Reading mutations in a nanobody designed against an Hpt domain

The target is an Hpt domain-containing protein from Desulfovibrio, possibly just one domain of it: MNGDVVERIDADLAELVDRFLECSRRDQEELERALELGDMETARRIGHSAKGAGAAYGFLGLRDLGRELETAAGRGETESVRALALRLRGYLENVRVEYA

The binder is a nanobody that starts as: QVQLQESGGGLVQAGGSLRLSCTYSGQFLSVYVVGWFRQAPGKERETVATIAIAKARTQYADAVKGRFTISRDNAKDTVYLEMNSLKPEDTAVYYCASSDDFSFDAEMDNWGQGTQVTVSS

Folding the sequences together gives this model.
């Protein structure tokens, strides 16, 4: 997988990583449904949660995408949110975890 | 929403030990920091110890440093408070609480119902 994002995660979190990624994928699916409905409040909330959870767990790419998503959704920038949703989907499909 | 359940309180002699458990359930991604707090009769609730779930970073009140240890077991969604060298002054209702914010300085958003710890001498 060319261009894969590698996140370096504390080994003590190994038991949580699968649940973390599963929850993040569900949030990404909810984001796609929110976009179909024009629901920028839900998009903003998802961005906020991704920013916080990404920072807390060390998934820095998720944190950065979440920050951009929260900002764009808060401004009602629908095209930017749509582009970020695609980037989030790609990130979650390709992210790999290395434990330290 | 996050739900918190404490257990492990009881009566113990001065110098003794107890281990409190706090199990949380619900939206697990919104549990960034978990803390133990206590409220003695006639006193305000005070922080005892906190732990960040993802980074295992801990903070302790001065009165409990060296005697109490906060830890986590992420496989069980549980945070522990190991209390050693207990003193009558540690007698209180102990509460578990969690924050939806990743900052250690954030106010707690979810609270358990509390468990009584009584230290006799």
């Amino acid at each position: 997988m060319n261009g894969d994002v590698v996140e370096r995660i504390d080994a003590d979190l190994a038991e949580l990583v699968d649940r973390f990624l599963e929850c993040s994928r569900r949030d990404q699916e909810e984001l796609e449904r929110a976009l179909e409905l024009g629901d920028m409040e839900t998009a903003r909330r998802i961005g906020h949660s991704a920013k916080g959870a990404g920072a807390a767990y060390g998934f820095l790419g998720l944190r950065d995408l979440g920050r951009e998503l929260e900002t764009a959704a808060g401004r009602g920038e629908t095209e930017s949110v749509r582009a970020l949703a695609l980037r989030l989907r790609g990130y979650l499909e390709n992210v790999r975890v290395e434990y330290a | 929403q996050v739900q918190l359940q404490e257990s492990g309180g009881g009566l113990v002699q001065a110098g003794g030990s107890l281990r409190l458990s706090c199990t949380y359930s619900g939206q697990f991604l919104s549990v960034y920091v978990v803390g133990w707090f206590r409220q003695a009769p006639g006193k305000e609730r005070e922080t005892v110890a906190t732990i960040a779930i993802a980074k295992a970073r801990t903070q302790y009140a001065d009165a409990v440093k060296g005697r109490f240890t906060i830890s986590r077991d992420n496989a069980k969604d549980t945070v522990y408070l190991e209390m050693n060298s207990l003193k009558p002054e540690d007698t209180a209702v102990y509460y578990c609480a969690s924050s939806d914010d990743f900052s250690f300085d954030a106010e707690m958003d979810n609270w358990g119902q509390g468990t009584q710890v009584t230290v006799s001498s």

The site is mostly helical. Its nonpolar side chains include the target's Leu13, Leu16, Phe20, Cys23 and Tyr57, along with a patch of very small residues: Gly52, Ala53, Ala55 and Ala56. Among its polar residues are Asp10, Glu15, Arg19, Ser24 and His48. The starting nanobody meets it with all three binding loops (CDR1, CDR2 and CDR3) and a little framework. Numbering is sequential along each chain and follows no antibody scheme.

Every structure and outcome here is a computational prediction, and none comes from an assay. Each variant is made from the running best, initially the starting design, and compared with it.

1. Pick the word for the predicted binding of p.Ile53Pro/p.Ala54Tyr: stronger or weaker? Result: Weaker. In the binder's CDR2, Ile53 only grazes the target's Leu13 and Tyr57, while Ala54 rests against Tyr57. The variant cannot be placed reliably on the target. Proline may distort the loop, or tyrosine may crowd the site, but the pair does not tell us which. The starting design stays.

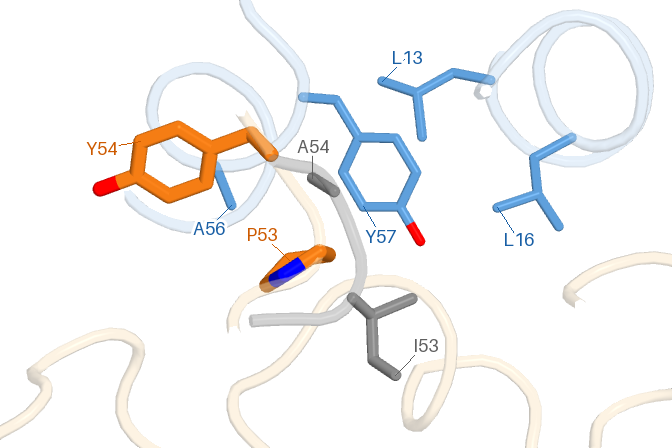
The p.Ile53Pro/p.Ala54Tyr variant is laid onto the earlier design's pose, with old side chains gray, new ones orange and target Leu13, Leu16, Ala56 and Tyr57 blue. The close-ups each come from a single predicted structure, whose polar contacts are dashed; the text follows the consensus of the predictions, so the two can differ.

2. Does p.Val31Ile weaken predicted binding? Result: No, it looks unaffected. Neither valine nor the slightly larger isoleucine makes lasting contact with the target from this CDR1 position, so the extra carbon seems to have nothing to cover. Elsewhere, the binder's Asn74 picks up the target's Glu15, with no evident benefit. The mutation is not kept.

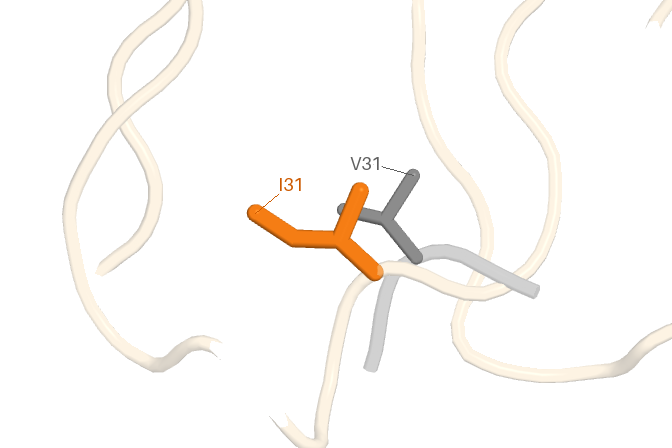
The p.Val31Ile mutation is shown, with no target residue close enough to draw.

3. Does p.Ala54Val/p.Phe102Leu make the modelled binder stickier? Result: No, about equally sticky. The binder's Val54 adds the target's Leu13 and Ala56 to the Tyr57 contact that alanine makes. In CDR3, Leu102 lies against the target's Ala55 and Ala56, whereas Phe102 lies on Gly52. Meanwhile, the binder's Phe28 loses the target's Phe20. These nonpolar trades may simply balance out, and neither mutation is kept.

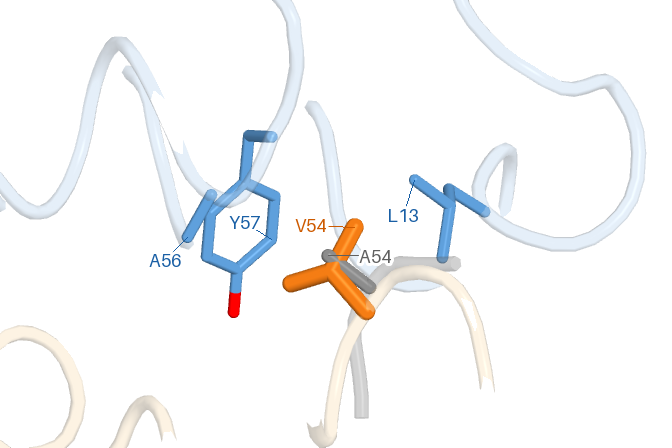
The p.Ala54Val mutation is shown with target Leu13, Ala56 and Tyr57.

4. Any predicted binding penalty from p.Phe28Leu/p.Leu29Val? Result: Yes, a penalty. In CDR1, the binder's Phe28 spreads across the target's Leu16, Arg19, Phe20, Cys23 and Tyr57, and Leu29 shares Phe20 and Cys23. The variant has no dependable pose. Both replacements are nonpolar but smaller, so together they probably leave this surface underfilled. Both are dropped.

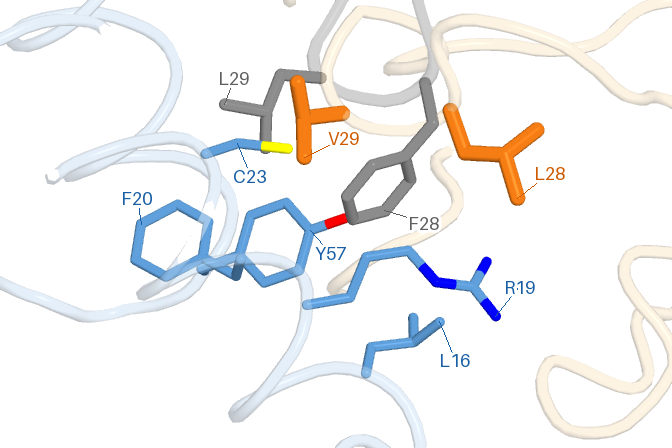
The p.Phe28Leu/p.Leu29Val mutations are shown with target Leu16, Arg19, Phe20, Cys23 and Tyr57.

5. Is p.Ile53Trp/p.Ala54Ile expected to bind more strongly or more weakly? Result: More weakly. Both CDR2 side chains grow near the target's Leu13 and Tyr57, where the originals make only modest contact, and the model settles on no convincing arrangement. Crowding is plausible, though there are no trustworthy new contacts to confirm it. The running best is unchanged.

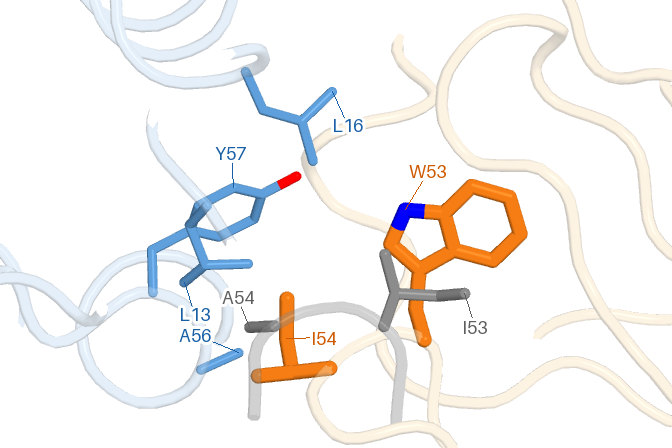
The p.Ile53Trp/p.Ala54Ile mutations are shown with target Leu13, Leu16, Ala56 and Tyr57.

6. Does p.Phe102Asp weaken binding in the model? Result: No, binding looks unaffected. The binder's Phe102 touches the target's Gly52, while Asp102 finds no steady partner. Since a large ring can give way to a small, charged side chain at no clear cost, that contact probably contributes little. Phenylalanine stays.

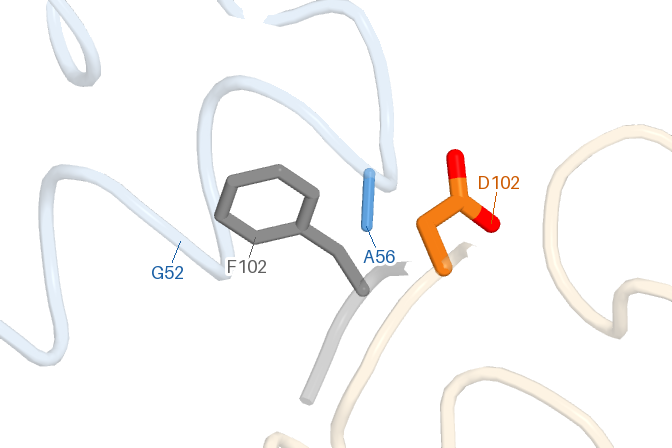
The p.Phe102Asp mutation is shown with target Gly52 and Ala56.

7. Does p.Phe102Val make this binder stickier, by prediction? Result: No, about equally sticky. The binder's Val102 meets the target's Ala56 instead of Gly52. Aromatic, acidic and small nonpolar side chains fare alike here, which suggests a forgiving position at the edge of the interface. Valine is not adopted.

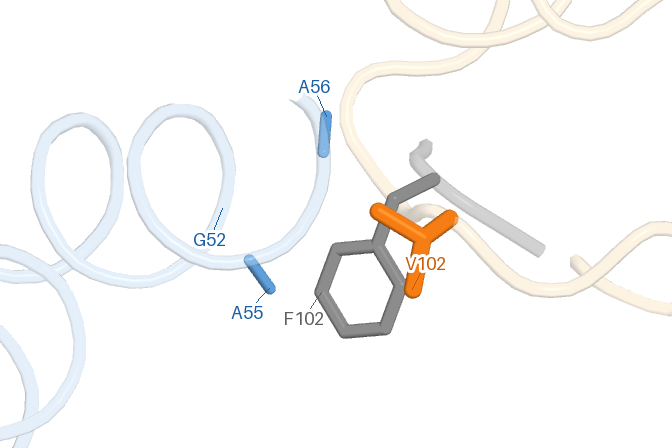
The p.Phe102Val mutation is shown with target Gly52, Ala55 and Ala56.

8. Any computed binding penalty from p.Ala54Ile alone? Result: None, and no bonus either. Like valine before it, the binder's Ile54 reaches the target's Leu13 and Ala56 as well as Tyr57, and again the binder's Phe28 loses the target's Phe20. Because isoleucine is tolerated, the setback in variant 5 likely comes from Trp53 or from the combination. Ala54 stays.

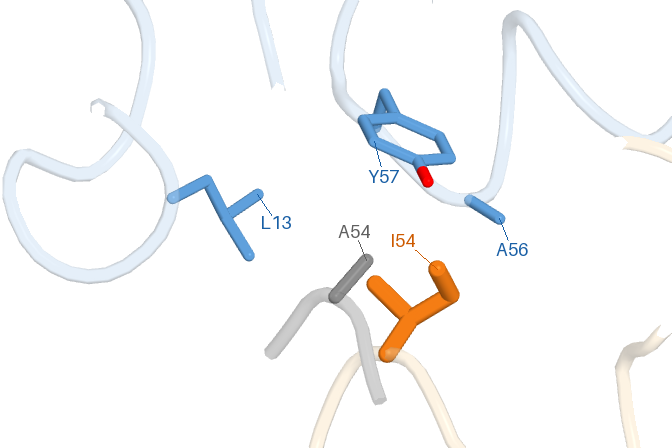
The p.Ala54Ile mutation is shown with target Leu13, Ala56 and Tyr57.

9. Which word fits the predicted binding of p.Phe28Arg/p.Tyr32Val: stronger or weaker? Result: Weaker. The binder's Tyr32, in CDR1, covers the target's Gly52, Ala53 and Ala56 and hydrogen-bonds to the backbone of Ala53. Valine is much shorter and has no hydroxyl, while Arg28 would bring positive charge to a largely nonpolar surface beside the target's Arg19. No reliable pose emerges, and either mutation could be responsible. Neither is kept.

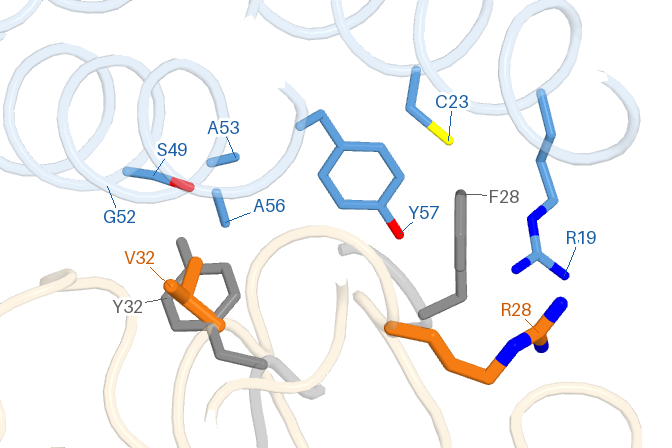
The p.Phe28Arg/p.Tyr32Val mutations are shown with target Arg19, Cys23, Ser49, Gly52, Ala53, Ala56 and Tyr57.

10. Does p.Phe28His/p.Tyr32His weaken predicted binding? Result: Yes, it does. Histidine keeps a ring at both CDR1 positions, but a smaller and more polar one. That may poorly suit the target's Cys23 and Tyr57 at one position, or its small alanines at the other. The variant's placement is too uncertain to say, and the starting design remains the running best.

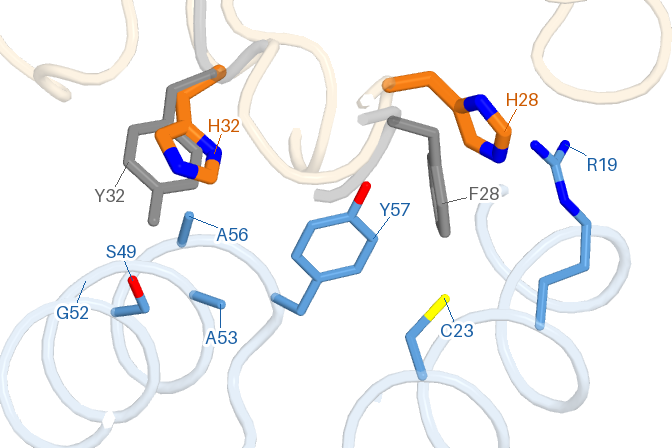
The p.Phe28His/p.Tyr32His variant is laid onto the earlier design's pose, with target Arg19, Cys23, Ser49, Gly52, Ala53, Ala56 and Tyr57.

11. Does p.Tyr32Leu make the modelled binder stickier? Result: Yes, far stickier. The binder's Leu32 covers the same target residues, Gly52, Ala53 and Ala56, and gives up the backbone hydrogen bond. The binder's Phe102 also shifts from Gly52 to Ala56. These contacts alone do not explain so large a gain. Perhaps leucine nestles against the small residues more closely than a rigid ring can. This variant becomes the running best.

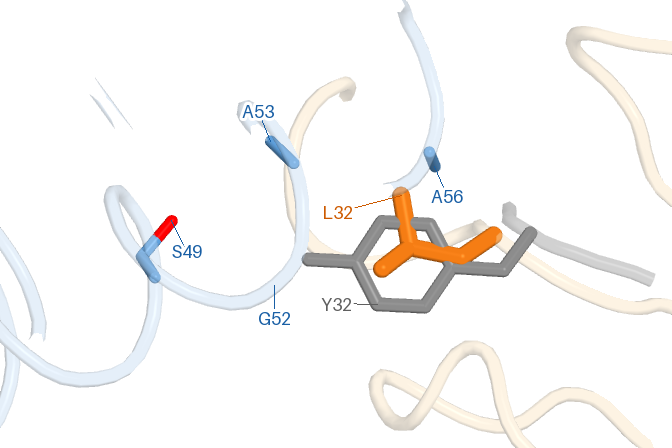
The p.Tyr32Leu mutation is shown with target Ser49, Gly52, Ala53 and Ala56.

12. Any predicted binding penalty from p.Ile53Tyr/p.Ala54Leu? Result: Yes, a large one. In the running best, the binder's Ile53 just brushes the target's Tyr57, and Ala54 sits against Ala56 and Tyr57. With both enlarged, no credible pose is found. Every pair that replaces Ile53 has fared poorly, so it may help shape CDR2, although it is never changed alone. The pair is discarded.

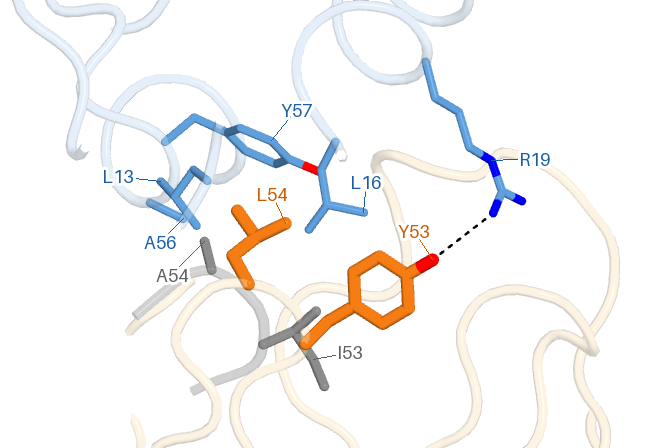
The p.Ile53Tyr/p.Ala54Leu mutations are shown with target Leu13, Leu16, Arg19, Ala56 and Tyr57.

13. Pick the word for the expected binding of p.Leu29Glu/p.Leu32Phe: stronger or weaker? Result: Weaker, by far. The binder's Leu29 lies against the target's Phe20, Cys23 and Ala53, an unlikely home for a negative charge. Phe32 puts a ring back at the position facing Gly52, Ala53 and Ala56. The variant cannot be positioned with confidence, and either change could account for that. Both leucines stay.

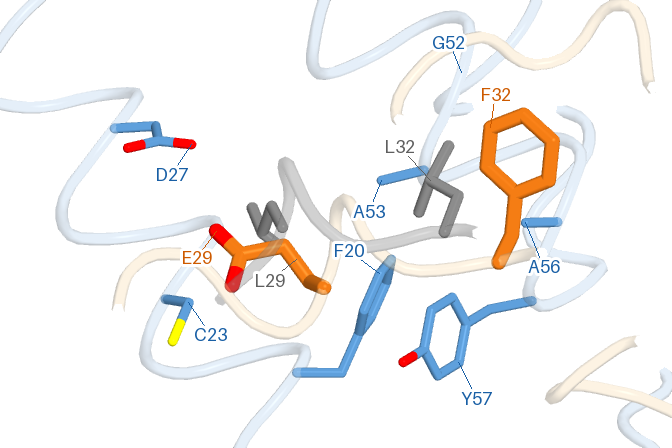
The p.Leu29Glu/p.Leu32Phe mutations are shown with target Phe20, Cys23, Asp27, Gly52, Ala53, Ala56 and Tyr57.

14. Does p.Phe102Pro/p.Asp109Asn weaken predicted binding? Result: No, it strengthens it. The binder's Pro102 touches the target's Gly52, where Phe102 has been touching Ala56. Position 109, also in CDR3, makes no lasting target contact before or after. Proline might stiffen the loop, or removing a negative charge might help indirectly, but neither mutation is tested alone. Both join Leu32 in the new running best.

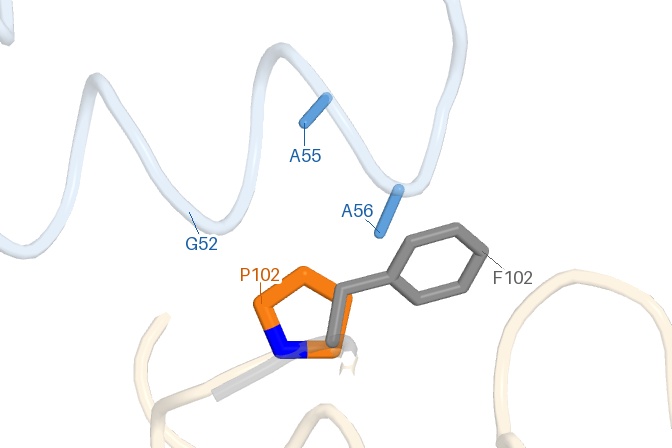
The p.Phe102Pro mutation is shown with target Gly52, Ala55 and Ala56.

15. Does p.Leu29Gln/p.Asp100His make this binder stickier in the model? Result: No, far less sticky. The binder's Gln29 keeps leucine's contacts with the target's Phe20, Cys23 and Ala53, and hydrogen-bonds to Ser24 and the Phe20 backbone. The binder's Phe28 also gains Phe20. In CDR3, however, Asp100 hydrogen-bonds to the target's His48, which His100 hardly reaches. Losing that bond, or burying a polar amide, may outweigh the additions. Neither mutation is kept.

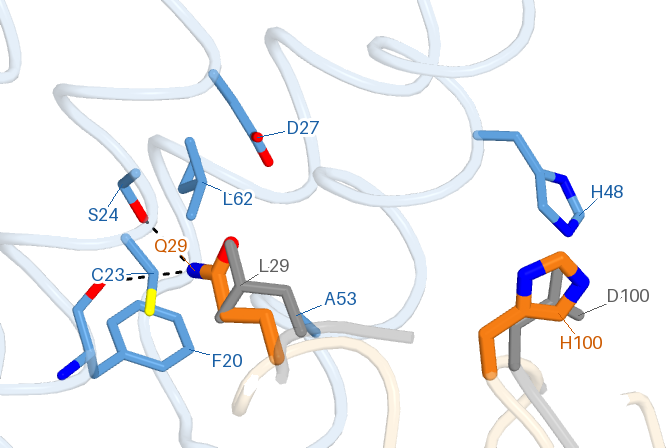
The p.Leu29Gln/p.Asp100His mutations are shown with target Phe20, Cys23, Ser24, Asp27, His48, Ala53 and Leu62.

16. Any predicted binding penalty from p.Leu32Phe alone? Result: Yes, a large one. The binder's Phe32 touches the target's Gly52, Ala53 and Ala56, just as leucine does, so the difference is probably one of shape. Both phenylalanine and tyrosine fall well short of leucine here. This mutation could also explain variant 13 without any harm from Glu29. Leu32 stays.

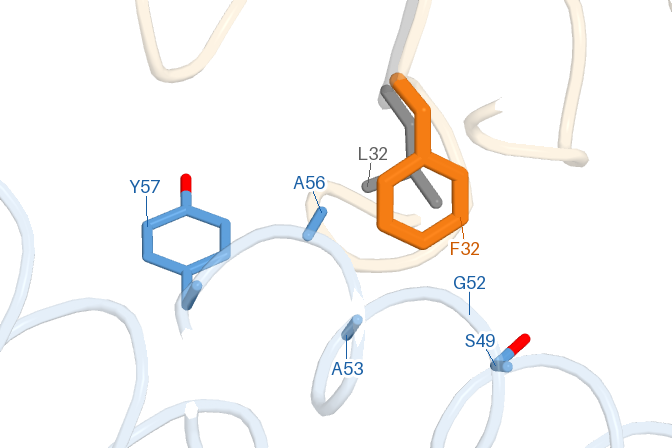
The p.Leu32Phe mutation is shown with target Ser49, Gly52, Ala53, Ala56 and Tyr57.

17. Is p.Phe28Tyr/p.Ala54Asn predicted to bind more strongly or more weakly? Result: Much more weakly. The binder's Phe28 contacts the target's Arg19, Cys23 and Tyr57, but Tyr28 holds only Arg19. Asn54 loses alanine's contact with Tyr57 and merely skims the target's Asp10 and Leu13. Both mutations add polarity where the binder meets Tyr57, which probably disrupts the packing, though their shares cannot be separated. The running best stands.

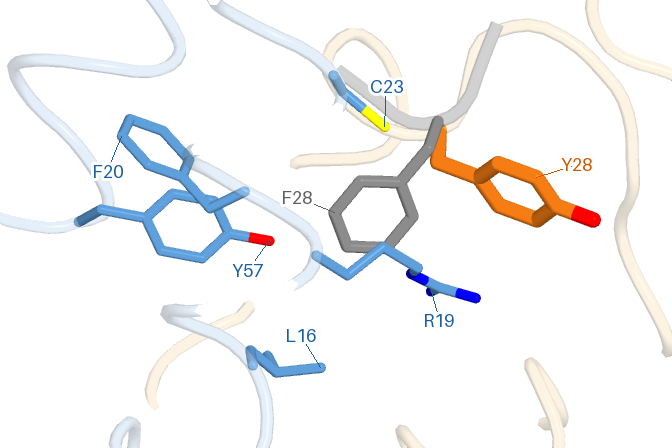
The p.Phe28Tyr mutation is shown with target Leu16, Arg19, Phe20, Cys23 and Tyr57.

The best design overall is variant 14, which carries p.Tyr32Leu/p.Phe102Pro/p.Asp109Asn. It has a confidently modelled interface and is predicted to bind far better than the starting design.

Its sequence is: QVQLQESGGGLVQAGGSLRLSCTYSGQFLSVLVVGWFRQAPGKERETVATIAIAKARTQYADAVKGRFTISRDNAKDTVYLEMNSLKPEDTAVYYCASSDDPSFDAEMNNWGQGTQVTVSS

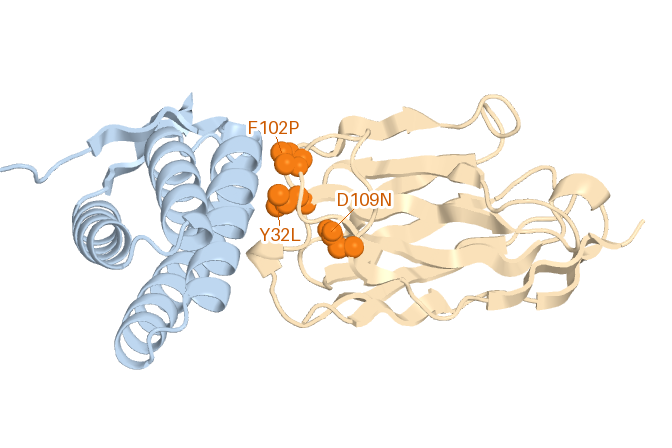
The whole final complex is shown, with the target pale blue, the binder pale orange and the side chains that differ from the start as orange spheres.

So what does this target want? The predictions favor a nonpolar core supplied by CDR1. The binder's Phe28 covers the target's Arg19, Cys23 and Tyr57, Leu29 covers Phe20, Cys23, Ser24 and Ala53, and Leu32 covers Gly52, Ala53 and Ala56. The clearest preference is for leucine over phenylalanine or tyrosine at position 32. The case for Phe28 and Leu29 rests on paired mutations.

In CDR2, the predictions favor keeping Ile53 and a modest nonpolar residue at 54 against the target's Tyr57. Alanine is enough, and isoleucine adds nothing. Position 102 tolerates varied side chains, with a gain only when Pro102 comes together with Asn109.

Polar contacts surround this core. The binder's Lys55 and Asp77 form salt bridges with the target's Asp10 and Arg19, respectively, while its Asn74 hydrogen-bonds to Glu15 and its Asp100 to His48. None of these binder residues is mutated alone, so their individual worth is unknown.

The predictions argue against aromatic rings at binder position 32 and, more tentatively, against smaller or more polar residues at 28 and 29, or enlarging 53 and 54 together. At this site they appear to reward well-fitted nonpolar side chains more than added hydrogen bonds.